Shaping a nanobody against an Actinomadura DUF6292 protein

The starting design is a nanobody set against a DUF6292 domain-containing protein from Actinomadura.

Target: MSEKALPLRHEDPRLDLFRPYISRAVLELPEQGIEPVAAWLDPSGPRDATIVCRLRDETFGLVWDEETGWRVGRFVSGRQGVRTQLADPRYVGVDVLLDPQELARRVAADATGPRRKFRDHFEDPEGFDARVRAAYC

Starting design: QVQLVESGGGLVQAGGSLRLSCAASGSISDHSIMGWYRQAPGKQRELVAAIHDDREPKYADSVKGRFTISRDNAKNTVYLQMNSLKPGDTAVYYCNLIYDTGYGFEFYWGQGTQVTVSS

Folding the sequences together gives this model.
């Protein structure tokens, strides 16, 4: 009986810019007792990512997008290629690129606030991409 | 499905050393993050060390300078060299694999290996 191999990695250069940022978030979450159980990225503007998580026997979703940053809520629906829907979303930061360690701390502490749009994804995309590249690539 | 098997735990006197190994049962890629977490009784699991294919390893402040993470891709194995062990390092140590699928991540955990540091 052969063991299952890991799935073949699907190359998508459109994700290379922000995948490192999301991977750092995934790495920091367990430090606060938050267990990531699924995650996917979407390259279509506004670019976003979803991490489905567990904490203290509760399942929830974390969603990042390049316009509003991070939000947390009850996971309703979503998968690779389908925008994630959260119930009762609460917004976690004051910056579209909130530090991943601080993100994990805020989520664990229920530190949230109202929705804020920091930028439109079509405005100054070269400047935003340069910021992400300098900080997380 | 990939399985992660930890080994190398045990009982050791304070000041001593242990080397933990974590072998993956399937082929892993260079686009994976492997790491070690630990959990002491009654406490939350905490990151100890992680190794990425294109960045410096990350360490918890409490282990910097004493622990070293490394990997051997030919053997699909990650190691944690633990020197100058303290009673506060006593915990179950878990291997973790974060596999980059290109469009997302998949997560795998080992069953854990006990490390006990006596004074």

All structures and outcomes here are computed predictions, plausible but not confirmed by measurement. Numbering is sequential along each chain, and residues are the binder's unless marked as the target's.

The CDR3 loop lies along a target strand, where Y103 and F105 form backbone hydrogen bonds with target L41 and A39. D100 makes salt bridges with target R9 and R19, while CDR2 and framework residues meet the helix around target L27.

1. Problem: G104 in CDR3 only grazes target A39, W40 and L41. What does G104V do? Solution: This candidate is expected to be a stronger binder and becomes the current lead. V104 rests against target Q80, and R45 gains a salt bridge with target E35. Valine probably adds packing while steadying an extended backbone.

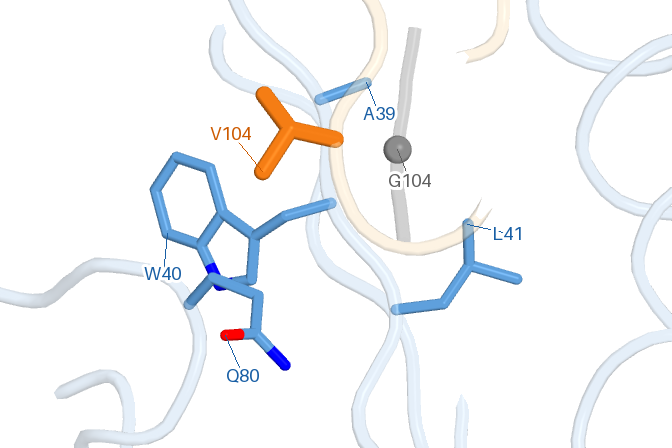
G104V beside target A39, W40, L41 and Q80, with the old residue gray, the new orange and the target blue. The close-ups each come from a single predicted structure, whose polar contacts are dashed; some don't hold up in repeat predictions, and the text doesn't count them.

2. Problem: The backbone of G102 in CDR3 hydrogen-bonds to target R19. How does G102N fare? Solution: Predicted binding is about the same, so the lead stays. The binder shifts, and N102 hydrogen-bonds to target Q80 and the backbone of target H10. Losses, including the bond from H31 to target R9, may offset these gains.

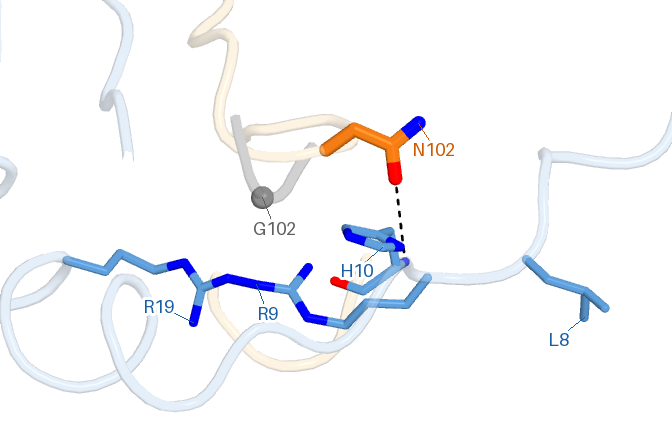
G102N with target L8, R9, H10 and R19.

3. Problem: F105 in CDR3 lies against target S23, A39 and L41. What follows from F105I? Solution: A much weaker binder is expected, and the mutation is dropped. No reliable binding arrangement emerges. Isoleucine is hydrophobic too, but probably cannot fill the space between helix and strand as a ring does.

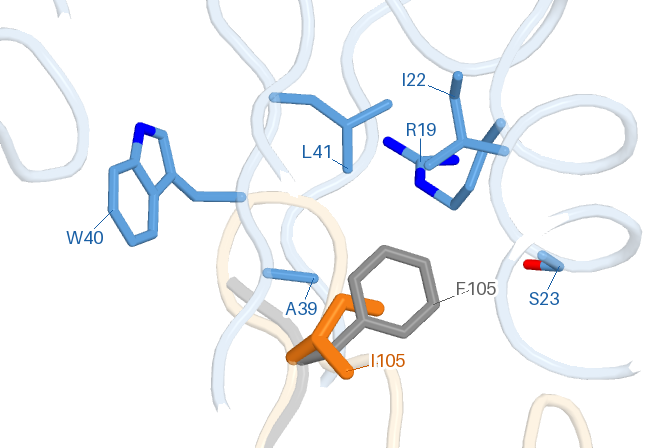
F105I overlaid on the lead's pose, near target I22, S23, A39 and L41.

4. Problem: F107 in CDR3 covers the target strand from P36 to A39. What happens with F107V? Solution: This is expected to be a far weaker binder than the lead, and its placement is uncertain. Valine is probably too short to cover that stretch.

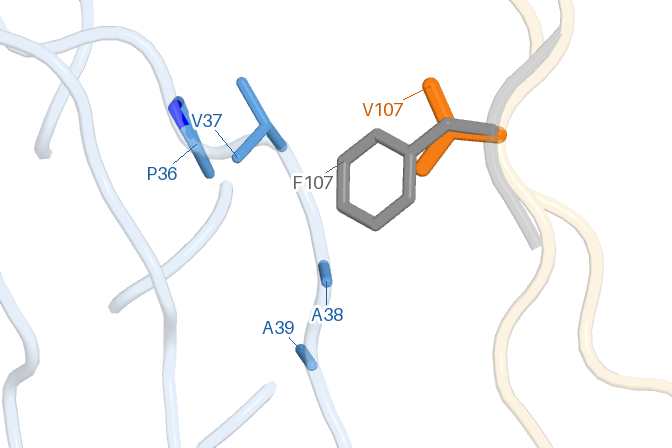
F107V overlaid on the lead's pose, beside target P36 to A39.

5. Problem: F107L puts leucine in place of the same ring over target P36 to A39. How does it compare? Solution: It is expected to be a much weaker binder than the lead. L107 reaches target P36, V37 and A38 but misses target A39, and the R45 salt bridge disappears. The strand seems to need a broad, flat partner.

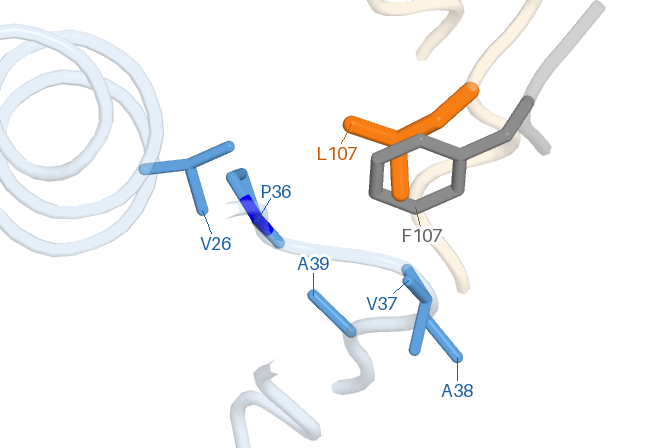
F107L with target V26 and P36 to A39.

6. Problem: T101 in CDR3 pairs its backbone with that of target H10, while F107 covers target P36 to A39. What does T101I+F107V give? Solution: The pair is expected to make a far weaker binder, with no dependable placement. F107V did that alone, so this says little about T101I.

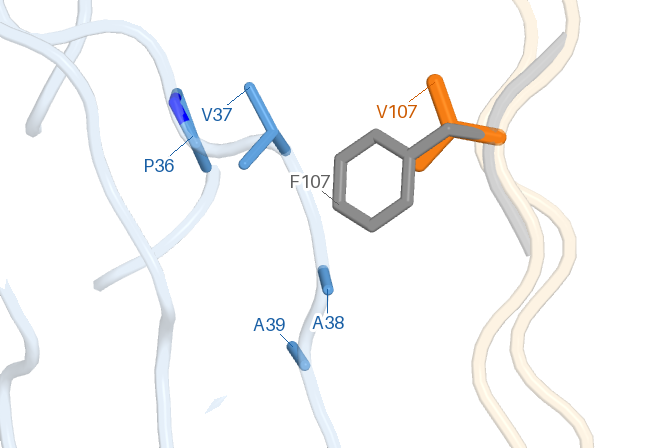
F107V from this pair, overlaid on the lead's pose near target P36 to A39.

7. Problem: T101 has its backbone bond to target H10. What does T101I do alone? Solution: A weaker binder is expected, and threonine stays. I101 keeps the bond and adds contact with target P7, so the contacts do not explain the decline.

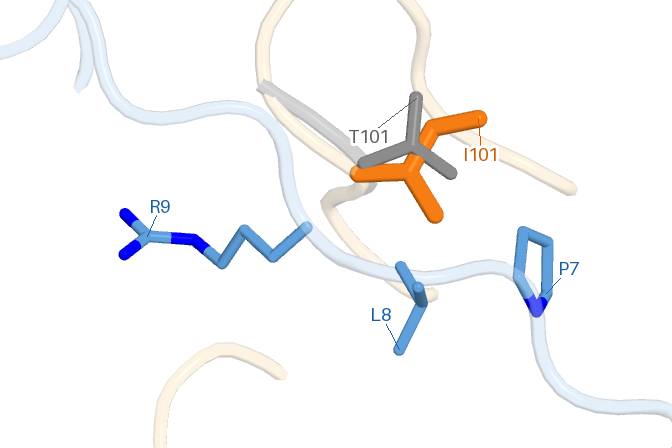
T101I beside target P7, L8 and R9.

8. Problem: G26 in CDR1 brushes target E3, K4 and A5, and F105 meets target S23, A39 and L41. What about G26P+F105V? Solution: This candidate is expected to be a much weaker binder and cannot be placed reliably. Given F105I, losing the ring is a plausible cause, though the proline may contribute.

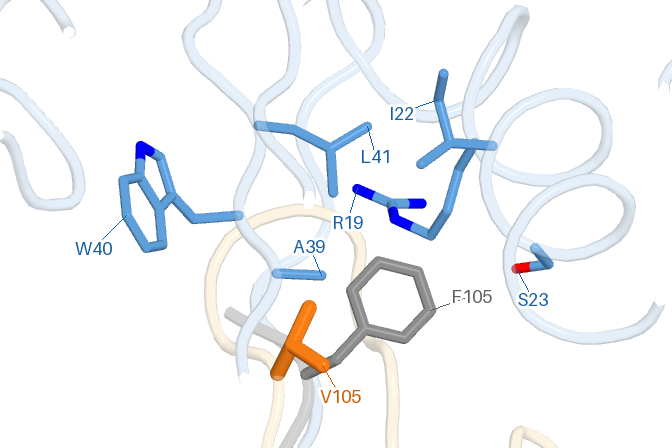
F105V overlaid on the lead's pose, near target I22, S23, A39 and L41.

9. Problem: F105 sits between target S23 and the strand, and Y108 in CDR3 touches target L6. How does F105Y+Y108K fare? Solution: Expected binding is essentially unchanged, and neither mutation is kept. Y105 preserves the ring's packing and adds hydrogen bonds to target S23 and the backbone of target R19, while K108 finds no steady partner. The mutations may each be neutral, or may cancel.

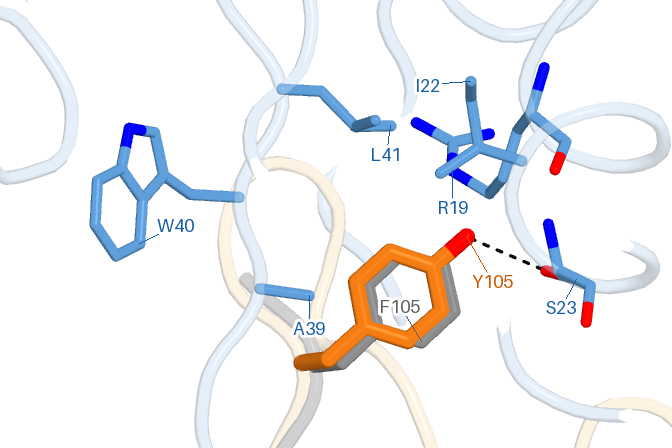
F105Y among target R19, I22, S23, A39 and L41.

10. Problem: Y99 in CDR3 rests on target L6 and P7, hydrogen-bonding to the latter's backbone. What does Y99M do? Solution: The result is expected to be a far weaker binder. M99 makes no lasting contact, the binder shifts, and V2 and H31 lose target L6 and R9, respectively. The hold on the target's N-terminal segment seems to loosen without compensation.

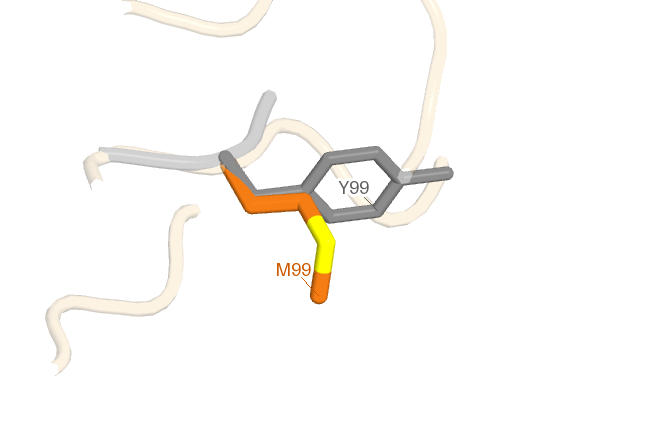
Y99M, with the earlier binder overlaid on the new pose.

11. Problem: Y99 contacts target L6 and P7, and the G102 backbone bonds to target R19. What comes of Y99N+G102N? Solution: This candidate is expected to be a stronger binder and becomes the current lead, retaining G104V. N99 has no steady contact, but in a shifted pose N102 bonds to target H10 and Q80, Y37 to target L27, and L47 to target E31. Since G102N alone changed little, Y99N appears to help in its company, perhaps by letting the new pose settle.

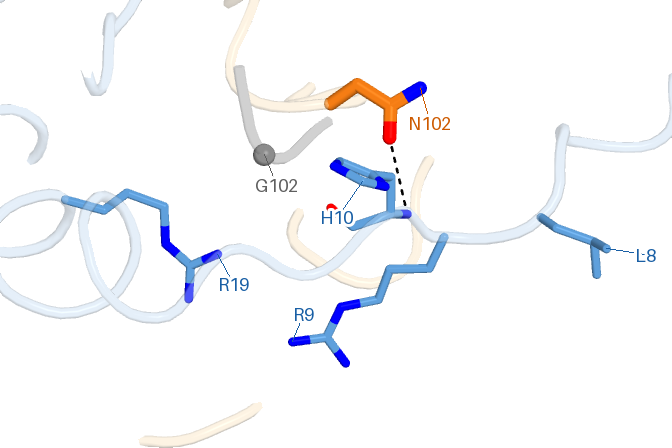
G102N from this pair, with target L8, R9, H10 and R19.

12. Problem: In the new lead, V104 touches target Q80, and F105 meets target R19, V26, A39 and L41. What does V104L+F105S give? Solution: A much weaker binder is expected, with no trustworthy pose. Losing the ring fits earlier results, but the effect of leucine cannot be separated out.

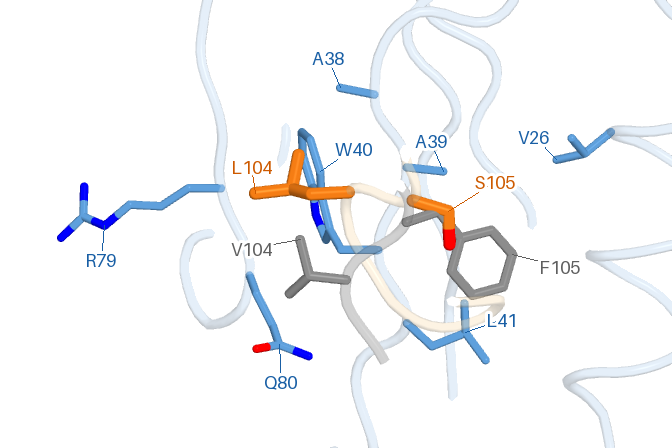
V104L+F105S overlaid on the lead's pose, near target V26, A39, L41 and Q80.

13. Problem: S27 in CDR1 just reaches target K4. How does S27Q fare? Solution: It is expected to be about as strong a binder, so the lead stands. Q27 holds no steady contact, although K58 gains a salt bridge with target E28. This position is probably peripheral.

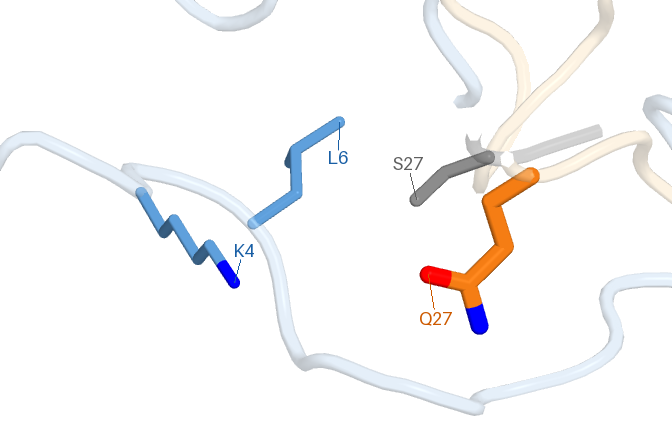
S27Q near target K4 and L6.

14. Problem: F107 now touches target V26 as well as target P36 to A39. What happens with F107W? Solution: Predicted binding stays level, and phenylalanine is retained. W107 keeps those contacts and hydrogen-bonds to the backbone of target P36, while Y37 and L47 lose their bonds to the helix. Either aromatic side chain seems broad enough for this surface.

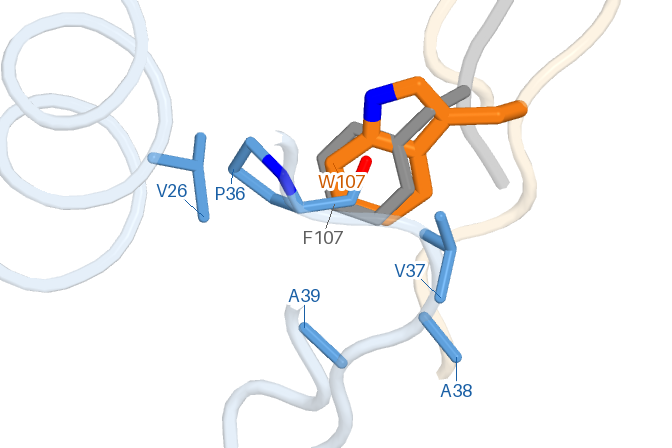
F107W against target V26 and P36 to A39.

15. Problem: I98 in CDR3 nestles against target V26 and L27. What follows from I98R? Solution: This is expected to be a far weaker binder, and no convincing pose is found. A long, charged side chain probably suits this hydrophobic patch poorly.

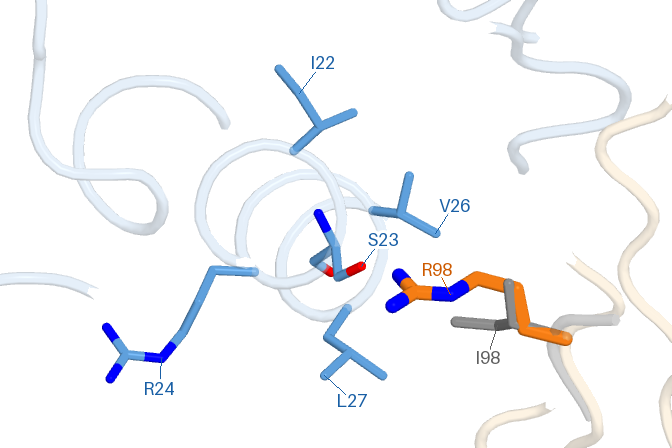
I98R overlaid on the lead's pose, near target S23, R24, V26 and L27.

16. Problem: V104 leans on target Q80. What does V104T do? Solution: A much weaker binder is expected, with its placement unresolved. Threonine has nearly valine's shape but swaps a methyl for a hydroxyl, suggesting that nonpolar character matters here beyond backbone preference.

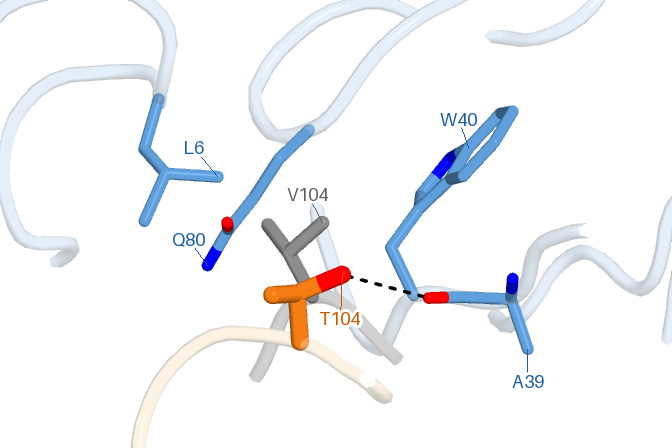
V104T with target L6, A39, W40 and Q80.

17. Problem: R55 in CDR2 touches target P20, and F107 covers target V26 and P36 to A39. How does R55Y+F107W compare? Solution: A binder of similar strength is expected, and the pair is not adopted. Y55 lies against target R24 and L27, and W107 again bonds to target P36. As F107W alone was neutral, R55Y apparently adds little.

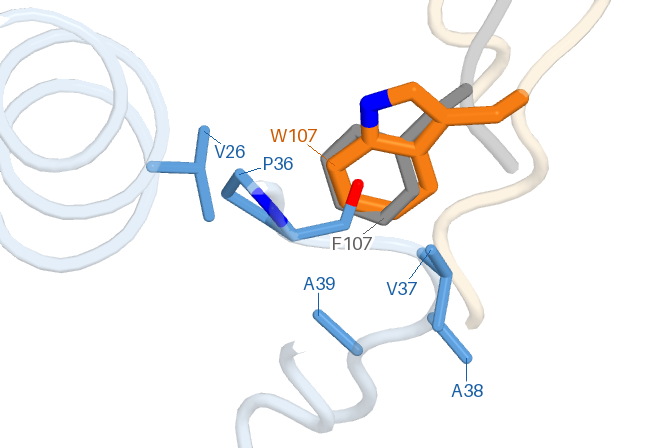
F107W from this pair, with target V26 and P36 to A39.

18. Problem: Y103 in CDR3 contacts target L15, R19 and L41 and hydrogen-bonds to target D12, D16, L41 and Q80. What does Y103I give? Solution: It is expected to be a comparable binder, leaving the lead unchanged. The pose shifts, and I103 meets target H10, L15, L41 and Q80, keeping the backbone bond to target L41. That pairing and hydrophobic packing may matter more than the ring.

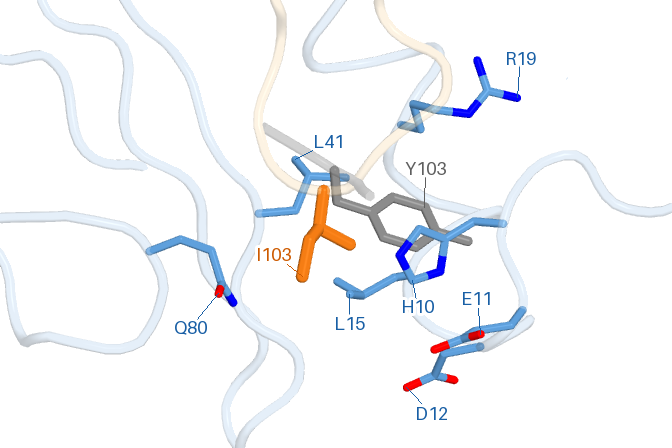
Y103I among target H10, D12, L15, L41 and Q80.

The best design is candidate 11, carrying Y99N+G102N+G104V. It is expected to be a much stronger binder than the start, and its interface is predicted with confidence.

Final design: QVQLVESGGGLVQAGGSLRLSCAASGSISDHSIMGWYRQAPGKQRELVAAIHDDREPKYADSVKGRFTISRDNAKNTVYLQMNSLKPGDTAVYYCNLINDTNYVFEFYWGQGTQVTVSS

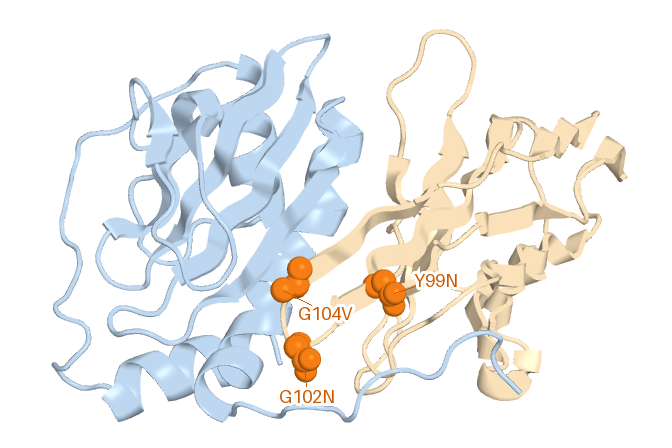
The final complex, with the target pale blue, the binder pale orange and the mutated side chains as orange spheres.

The predictions favor a CDR3 that pairs its backbone with target A39 and L41 and presents aromatic rings at 105 and 107. Phenylalanine serves at both, with tryptophan tolerated at 107 and tyrosine at 105, at least alongside Y108K. They also favor nonpolar valine at 104 beside target Q80, isoleucine at 98 against target V26 and L27, and asparagines together at 99 and 102. Positions 27, 55 and 103 appear more forgiving. The predictions argue against removing either ring, a charged arginine at 98, a polar threonine at 104, methionine at 99 and isoleucine at 101.